Changes to an antibody Fv against Gene Transfer Agent ORFG07

The target was Gene Transfer Agent (GTA) ORFG07 from Alphaproteobacteria: MAEYDIGDLRTRAAIETSTSTDDGGGGRAVVWTKLADIWAYVRATTGSEGFVHDRLSGSVSHEIVMRHRADVTPGMRITAGTRVFEIRAVFDPDGRRRWTRCLAQERDL

The starting Fv, with heavy (HC) and light (LC) chains each numbered sequentially, was: VH: QVQLVQSGAEVKKPGASVKVSCKASGYTFTDYYMHWVRQAPGQGLEWVGWIDPDDGKTFYAQKFRGRVTMTRDTSISTAYMELSRLRSDDTAVYYCARVMEPGSPEIFMYWGRGTLVTVSS VL: QAVLTQPPSVSGAPGQRVTISCTGSSSLNLGEYFVHWYQQLPGTAPKLLIYGDDDRPSGVPDRFSGSKSGTSASLAITGLQAEDEADYYCQSNENGPRIAVFGGGTQLTVL

In silico complex, binder last:
């Protein structure tokens, strides 16, 4: 695993978590709330990296790395400006609780 | 309770070196970046650099490269800043500052009281 | 070299509102970086007042607020009190969070 540096974390981003509520019409309303503002490293994956684990739910378009935090889980999203990245998998890439590496799929709005 | 206790005031002659210490307590020392910031008398804040206490990696402001060395001793939770080839315009209060969270390596939440370094001929 | 510019001084009467501006040089687009604010009371170390443009750490009263628009950030202080007389610094960064940049500071006088 490559060693990351805080100087690689050049994208200003936010981590968001969701809740859903009944909208009274038989559907579900989803509300996103900010968990934290972060600096992130954002890199588009290659085709092979995009399917590293074919057991992932859906495709992966990006790798997103931040300083370690334990409260990031699949189903959250990362926003950077108008860009939205749905988190599919979360890893501790060196096992040393220094970095959180997310595999994510960018969504069109 | 996070505390940063800095070493006492120093008086140095031009050309000498000074090593300021910052002893941390109340948190896991290796989890948080430590920054050094100085303030000359009557002047603003000037960033000197940072150290990651986990692996000892450093980054220095360009003005200080070649003259500053930041180190740490994890066994006593202490960070150090050494400045060499001192000049009279290095006279300042030197602060250590711990970042707010590991994920916020640029936000200076906790500050030492400062160490006055006076450089006089 | 990135520079953050603040007015050298501002003043206000007790109970009034004051604002302190922080403007990035052409090489520092504050729209792409977070802005943080520090209060330094006479003879003391700086204290974090606002982070991430507009968030307050625990223990900072809500009469202190931050905002950012375009290349300019602002610290607002409402209900001005005598103990607010201090120096105020904005801070941002270059190369992501790698390099810190402080403004020159603003001396607030409470009249």
């Amino acid at each position: 695993m490559a060693e990351y540096d805080i100087g690689d974390l050049r994208t200003r981003a936010a981590i968001e978590t969701s809740t859903s509520t009944d909208d009274g019409g038989g559907g579900r309303a989803v509300v996103w709330t900010k968990l934290a503002d972060i600096w992130a490293y954002v890199r588009a994956t290659t085709g092979s990296e995009g399917f590293v684990h074919d057991r992932l739910s859906g495709s992966v378009s990006h790798e997103i790395v931040m300083r370690h935090r334990a409260d990031v889980t699949p189903g959250m999203r990362i926003t950077a400006g108008t860009r939205v990245f749905e988190i599919r998998a979360v890893f501790d890439p060196d096992g040393r609780r220094r970095w959180t590496r997310c595999l994510a799929q960018e969504r069109d709005l | 309770q996070v505390q940063l206790v800095q070493s006492g005031a120093e008086v140095k002659k031009p050309g000498a070196s000074v090593k300021v210490s910052c002893k941390a307590s109340g948190y896991t020392f290796t989890d948080y970046y430590m920054h050094w910031v100085r303030q000359a008398p009557g002047q603003g804040l000037e960033w000197v650099g940072w150290i990651d206490p986990d692996d000892g990696k450093t980054f220095y402001a360009q003005k200080f490269r070649g003259r500053v060395t930041m180190t740490r001793d994890t066994s006593i939770s202490t960070a150090y800043m050494e400045l060499s080839r001192l000049r009279s315009d290095d006279t300042a209060v030197y602060y250590c500052a711990r970042v707010m969270e590991p994920g916020s390596p640029e936000i200076f939440m906790y500050w030492g009281r400062g160490t006055l370094v006076t450089v006089s001929s | 070299q990135a520079v953050l510019t603040q007015p050298p001084s501002v003043s206000g009467a007790p109970g009034q509102r004051v604002t302190i501006s922080c403007t990035g040089s052409s090489s520092l687009n504050l729209g792409e970086y977070f802005v943080h604010w520090y209060q330094q009371l006479p003879g003391t170390a700086p204290k974090l007042l606002i982070y991430g443009d507009d968030d307050r750490p625990s223990g900072v009263p809500d009469r202190f607020s931050g905002s950012k628009s375009g290349t300019s950030a602002s610290l607002a202080i409402t209900g001005l009190q005598a103990e607010d007389e201090a120096d105020y610094y904005c801070q941002s960064n270059e190369n992501g969070p790698r390099i810190a940049v402080f403004g020159g500071g603003t001396q607030l006088t409470v009249l």

All structures and binding effects described here were predicted by a model, and none is an experimental finding.

In step 1, HC p.Pro105Leu, taken on its own, was predicted to disfavor binding strongly. The proline, in CDR-H3, had rested against target Ile6, whereas the variant could not be placed reliably on the target. Proline restricts the backbone, so the loop may have depended on that restraint in this setting. The starting design remained the baseline.

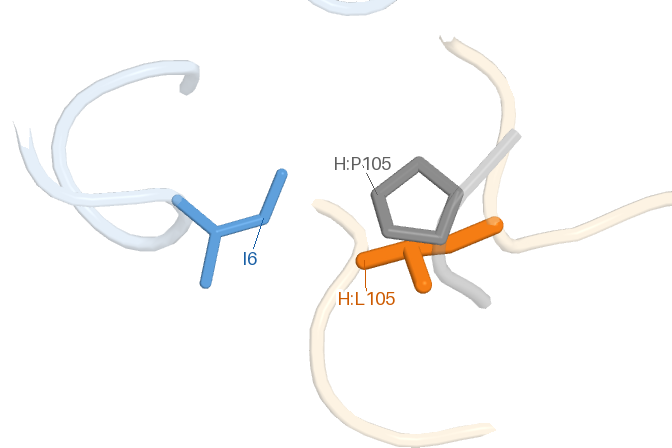
HC p.Pro105Leu beside target Ile6, with the old side chain in gray, the new one in orange and the target in blue. The close-ups each come from a single predicted structure, whose polar contacts are dashed; a bond that most other predictions lack is treated as absent in the text.

In step 2, predicted binding placed HC p.Pro102Asp above the baseline. This CDR-H3 proline had only grazed target Arg67 and His68, while the aspartate formed a backbone hydrogen bond with target Arg69. A freer backbone and an acidic side chain may both have suited this arginine-rich stretch. The change was carried forward.

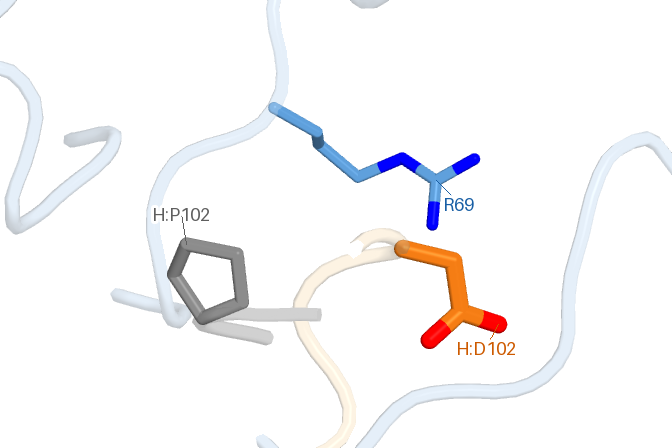
HC p.Pro102Asp beside target Arg69, with the old binder laid onto the new pose.

In step 3, the modelled effect of HC p.Tyr33Leu/LC p.Arg98Ser was a reduction in binding. The CDR-H1 tyrosine had lain against target Ile6 and Arg67 and hydrogen-bonded to the Ile6 backbone. Leucine, which has no hydroxyl, kept only the Ile6 packing. In CDR-L3, serine gave up the arginine's salt bridge to target Asp5 and scarcely reached Gly7, and elsewhere HC Lys57 stopped packing against Asp5. Neither change could be blamed separately, and both were dropped.

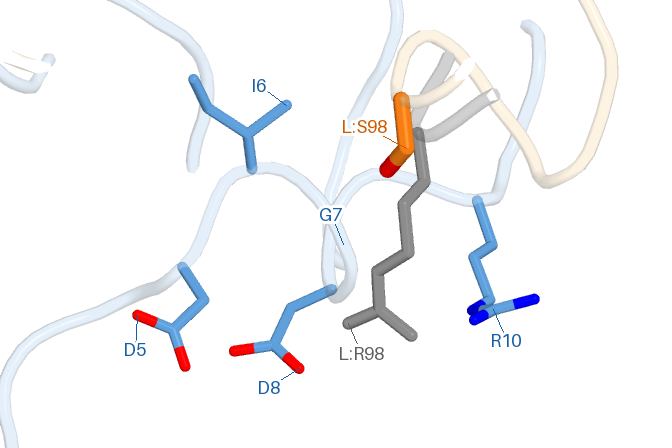
LC p.Arg98Ser among target Asp5, Ile6, Gly7, Asp8 and Arg10.

In step 4, the HC p.Pro105Asn/LC p.Gly96Leu variant had a far looser predicted grip than the baseline. The proline had packed against target Ile6 and Arg67, and the CDR-L3 glycine had brushed target Leu9, Arg10 and Trp39. No dependable pose emerged to show what the new side chains did, and the pair was discarded.

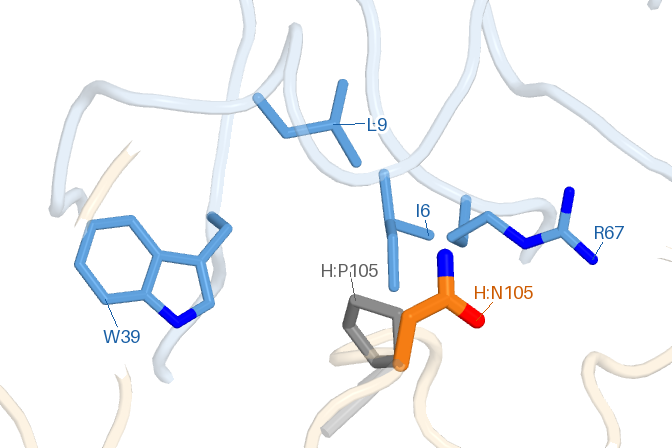
HC p.Pro105Asn laid onto the earlier design's pose, near target Ile6, Leu9, Trp39 and Arg67.

In step 5, with LC p.Glu32Leu/p.Arg98Asn in place, the binder was expected to bind worse. At LC position 32, in CDR-L1, both residues only skimmed target Arg12 and Trp39, so the added hydrophobicity found no new packing. Asparagine stayed against target Gly7 and removed a like-charge approach to Arg10, but lost the Asp5 salt bridge. The cost could have come from either change, and the baseline stood.

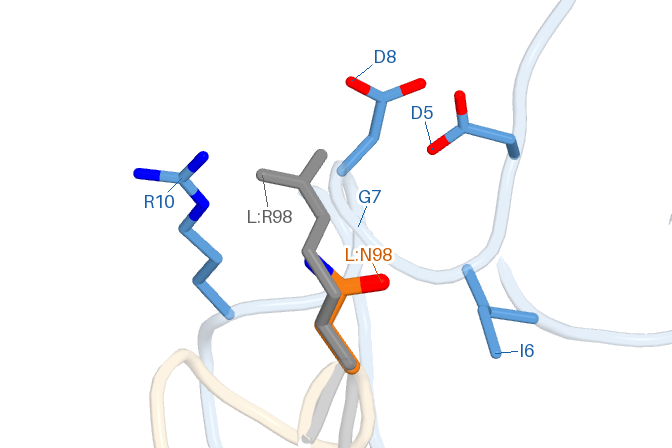
LC p.Arg98Asn near target Asp5, Gly7 and Arg10.

In step 6, HC p.His35Gln/LC p.Phe34Arg reduced computed binding. HC position 35 made no lasting target contact in either form. The CDR-L1 phenylalanine had covered target Arg12, Asp37, Ile38 and Trp39. Arginine gained a salt bridge to Asp37, but left Ile38 and Trp39 and brought positive charge up to Arg12. The LC Asp53 salt bridge to Arg12 and the HC Asp102 bond to target Arg69 also disappeared. Loss of the ring was the likelier cause, though it was not isolated, and neither change was kept.

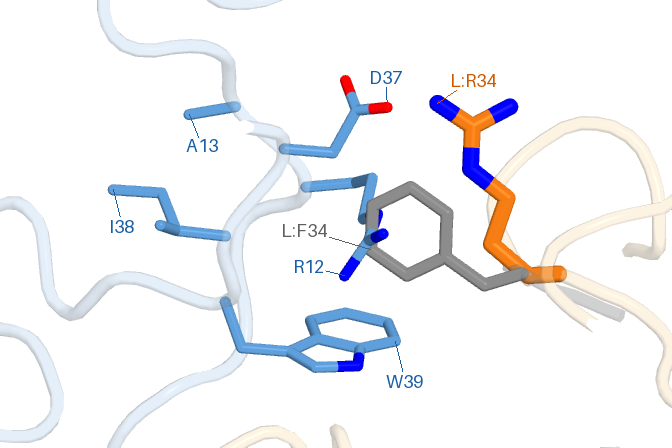
LC p.Phe34Arg against target Arg12, Ala13, Asp37, Ile38 and Trp39.

In step 7, LC p.Tyr33Gln alone appeared to disfavor binding in the model. Both side chains lay against target Trp39 from CDR-L1, so the contacts did not explain the decline. An aromatic ring may simply have matched the indole better than glutamine did. Tyrosine stayed.

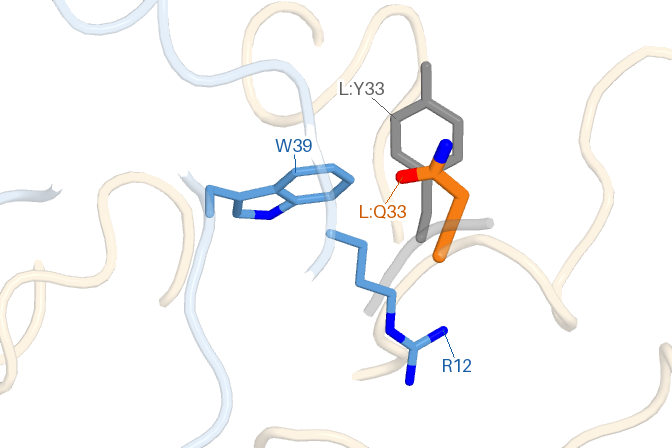
LC p.Tyr33Gln beside target Arg12 and Trp39.

In step 8, the prediction put LC p.Gly96Leu far below the baseline. The glycine had made only glancing contact with target Leu9, Arg10 and Trp39, yet leucine left no trustworthy pose. CDR-L3 may have lacked room for a side chain here, or needed a backbone shape that glycine adopts easily. This change could by itself have accounted for step 4, and it was rejected.

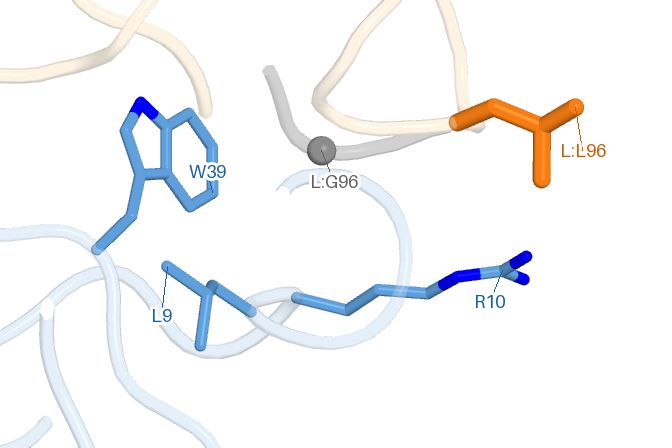
LC p.Gly96Leu laid onto the earlier design's pose, near target Leu9, Arg10 and Trp39.

In step 9, the computed effect of HC p.Lys57Phe/LC p.Asp53Asn was a large reduction in binding. The CDR-H2 lysine had packed and paired with target Asp5, and the CDR-L2 aspartate had paired with target Arg12. With both charges removed, the model found no convincing placement. Losing two salt bridges at once was a plausible cause, although their shares were unknown. The baseline was retained.

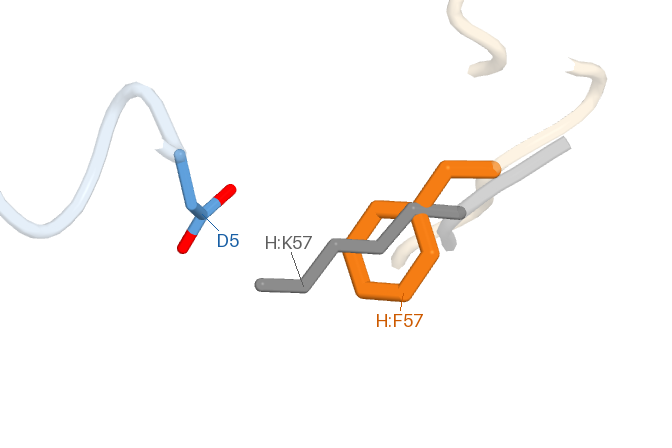
HC p.Lys57Phe beside target Asp5.

In step 10, the HC p.Pro105Leu/p.Ile107His variant had a tighter predicted grip than the baseline. Where proline had met target Ile6 and Arg67, leucine lay along the strand bearing Asp37, Ile38 and Trp39, two of them good partners for a nonpolar side chain. HC Glu106 traded its hydrogen bond to Trp39 for packing against Ile6, HC Asp102 settled against target Arg69, and HC Thr30 gained a backbone hydrogen bond with target Arg98.

HC position 107 had no steady target contact before or after. Since the same leucine had fared badly in step 1, HC His107, the previously adopted HC Asp102, or both may have let CDR-H3 sit differently. Both changes entered the baseline.

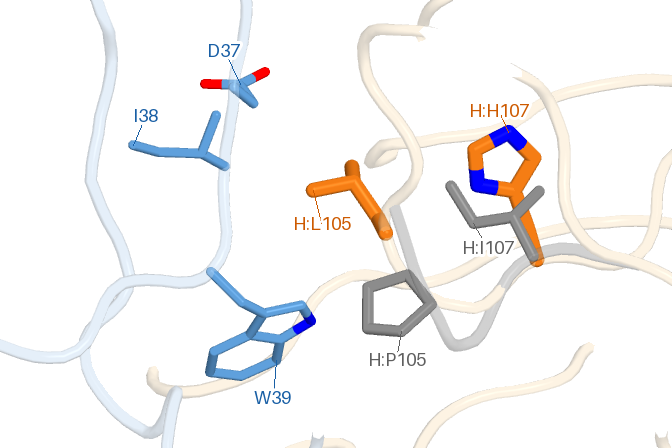
HC p.Pro105Leu/p.Ile107His near target Asp37, Ile38 and Trp39, with the old binder laid onto the new pose.

In step 11, with LC p.Gly96Ser/p.Arg98Leu in place, the binder was expected to bind far worse. The glycine had lightly touched target Arg10, and the arginine had bridged to target Asp5 and Asp8 while resting on Gly7. The variant had no reliable pose. Together with step 8, this suggested that even a small side chain at LC position 96 was disruptive, though the leucine could have contributed. Both were dropped.

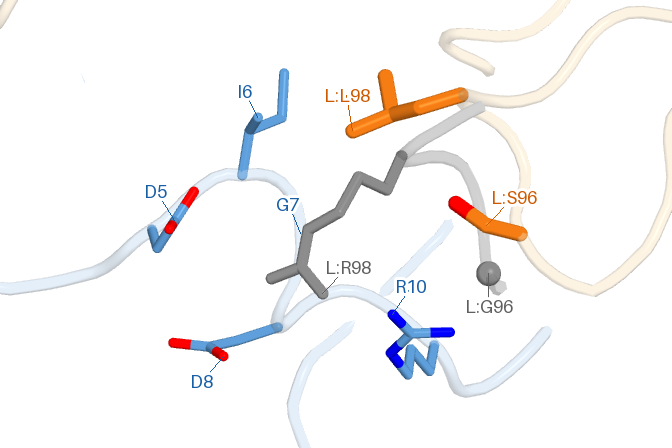
LC p.Gly96Ser/p.Arg98Leu near target Asp5, Gly7, Asp8 and Arg10.

In step 12, LC p.Pro97Leu sharply reduced modelled binding. Leucine kept this CDR-L3 proline's contacts with target Leu9 and Trp39 and added Ile6. However, HC Tyr33 lost its hydrogen bond to the Ile6 backbone and its packing against target Arg67, and the backbone bond to target Arg98 shifted from HC Thr30 to HC Asp31. The larger residue seemed to gain a local contact by disturbing the heavy chain's fit. Proline stayed.

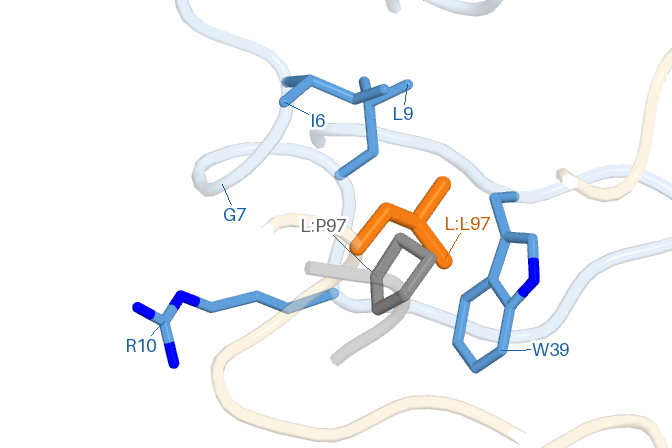
LC p.Pro97Leu among target Ile6, Gly7, Leu9, Arg10 and Trp39.

In step 13, HC p.Leu105Ser/p.Glu106Asp, taken as a pair, was predicted to disfavor binding. Serine kept none of leucine's contacts with target Asp37, Ile38 and Trp39. Aspartate gave up target Ile6 for packing and a hydrogen bond with Trp39. HC Thr30, Trp50 and Asp102 also lost contacts with target Arg98, Asp5 and Arg69, respectively. The new bond apparently did not repay these losses, and the baseline held.

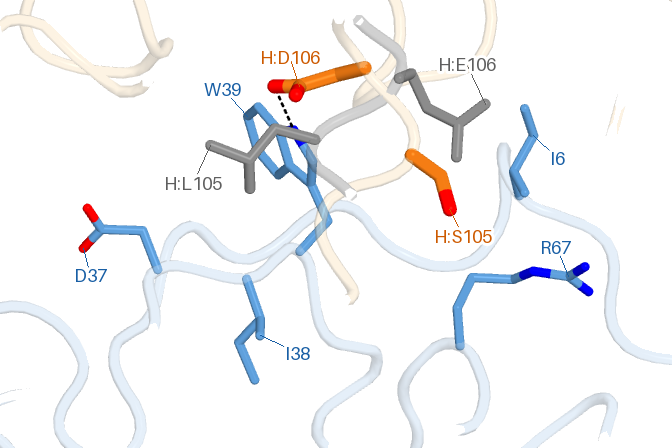
HC p.Leu105Ser/p.Glu106Asp near target Ile6, Asp37, Ile38, Trp39 and Arg67.

In step 14, computed binding placed LC p.Gly31Asp/p.Arg98Glu above the baseline. In CDR-L1, aspartate lost the glycine's backbone hydrogen bond with target Arg12 and only grazed that residue. Glutamate stayed against target Gly7 and ended the like-charge approach to Arg10, but gave up the salt bridges to Asp5 and Asp8 and put its own negative charge near Asp5. These contacts did not readily explain the gain, although a more negative light chain may have suited target Arg10 and Arg12. The pair was carried forward.

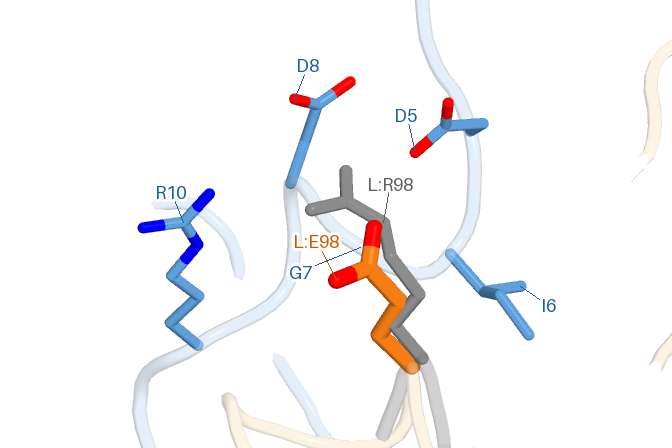
LC p.Arg98Glu among target Asp5, Ile6, Gly7, Asp8 and Arg10.

In step 15, the predicted effect of LC p.Asp31Gly/p.Tyr33Asn on binding was about neutral. The restored glycine remained at the fringe of target Arg12. Asparagine kept contact with target Trp39 and added a backbone hydrogen bond with Arg12, while HC Asp102 no longer sat close to the like charge of target Asp71. These gains may have offset the loss of the ring. The baseline was unchanged.

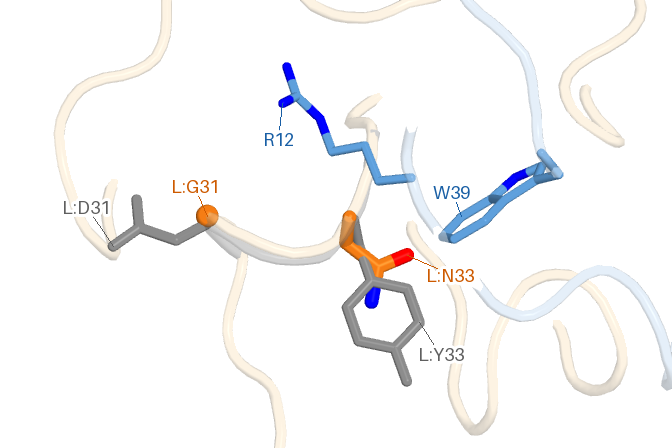
LC p.Asp31Gly/p.Tyr33Asn beside target Arg12 and Trp39.

The best design came from step 14 and carried HC p.Pro102Asp/p.Pro105Leu/p.Ile107His and LC p.Gly31Asp/p.Arg98Glu. Its predicted binding was far better than that of the starting Fv, though confidence in the modelled interface was only moderate.

Its sequence was: VH: QVQLVQSGAEVKKPGASVKVSCKASGYTFTDYYMHWVRQAPGQGLEWVGWIDPDDGKTFYAQKFRGRVTMTRDTSISTAYMELSRLRSDDTAVYYCARVMEDGSLEHFMYWGRGTLVTVSS VL: QAVLTQPPSVSGAPGQRVTISCTGSSSLNLDEYFVHWYQQLPGTAPKLLIYGDDDRPSGVPDRFSGSKSGTSASLAITGLQAEDEADYYCQSNENGPEIAVFGGGTQLTVL

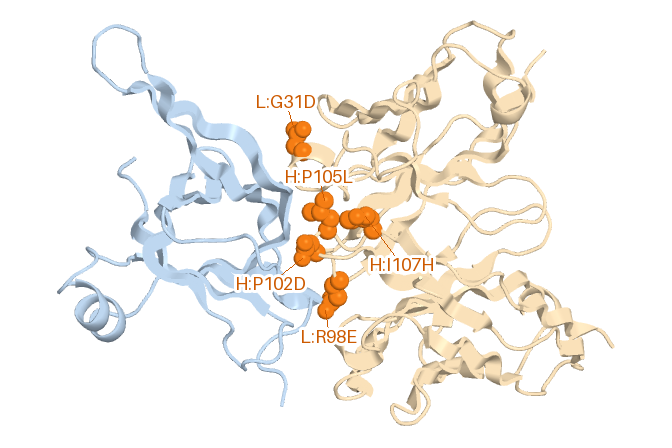
The whole final complex, with the target in pale blue, the binder in pale orange and side chains that differ from the start as orange spheres.

Overall, the predictions favored aromatic and nonpolar cover for two patches of the target. HC Tyr33 and Trp50 covered target Ile6, with the tyrosine also bonding to its backbone. LC Phe34, Tyr33 and Pro97 and HC Leu105 gathered around target Trp39 and its strand, although that leucine was favored only alongside HC Asp102 and His107. Around these patches, the preferred design set acidic residues against target arginines, with HC Asp102 at Arg69 and the untested HC Asp52 and Asp54 at Arg98, and it kept the basic HC Lys57 at target Asp5. LC position 98 did not require a positive charge, at least when glutamate there came with LC Asp31.

The predictions argued most directly against leucine in place of LC Gly96 or Pro97, and against glutamine at LC position 33. Paired changes gave less certain warnings against removing the ring of HC Tyr33 or LC Phe34, shrinking HC Leu105 to serine, and neutralizing HC Lys57 and LC Asp53 together.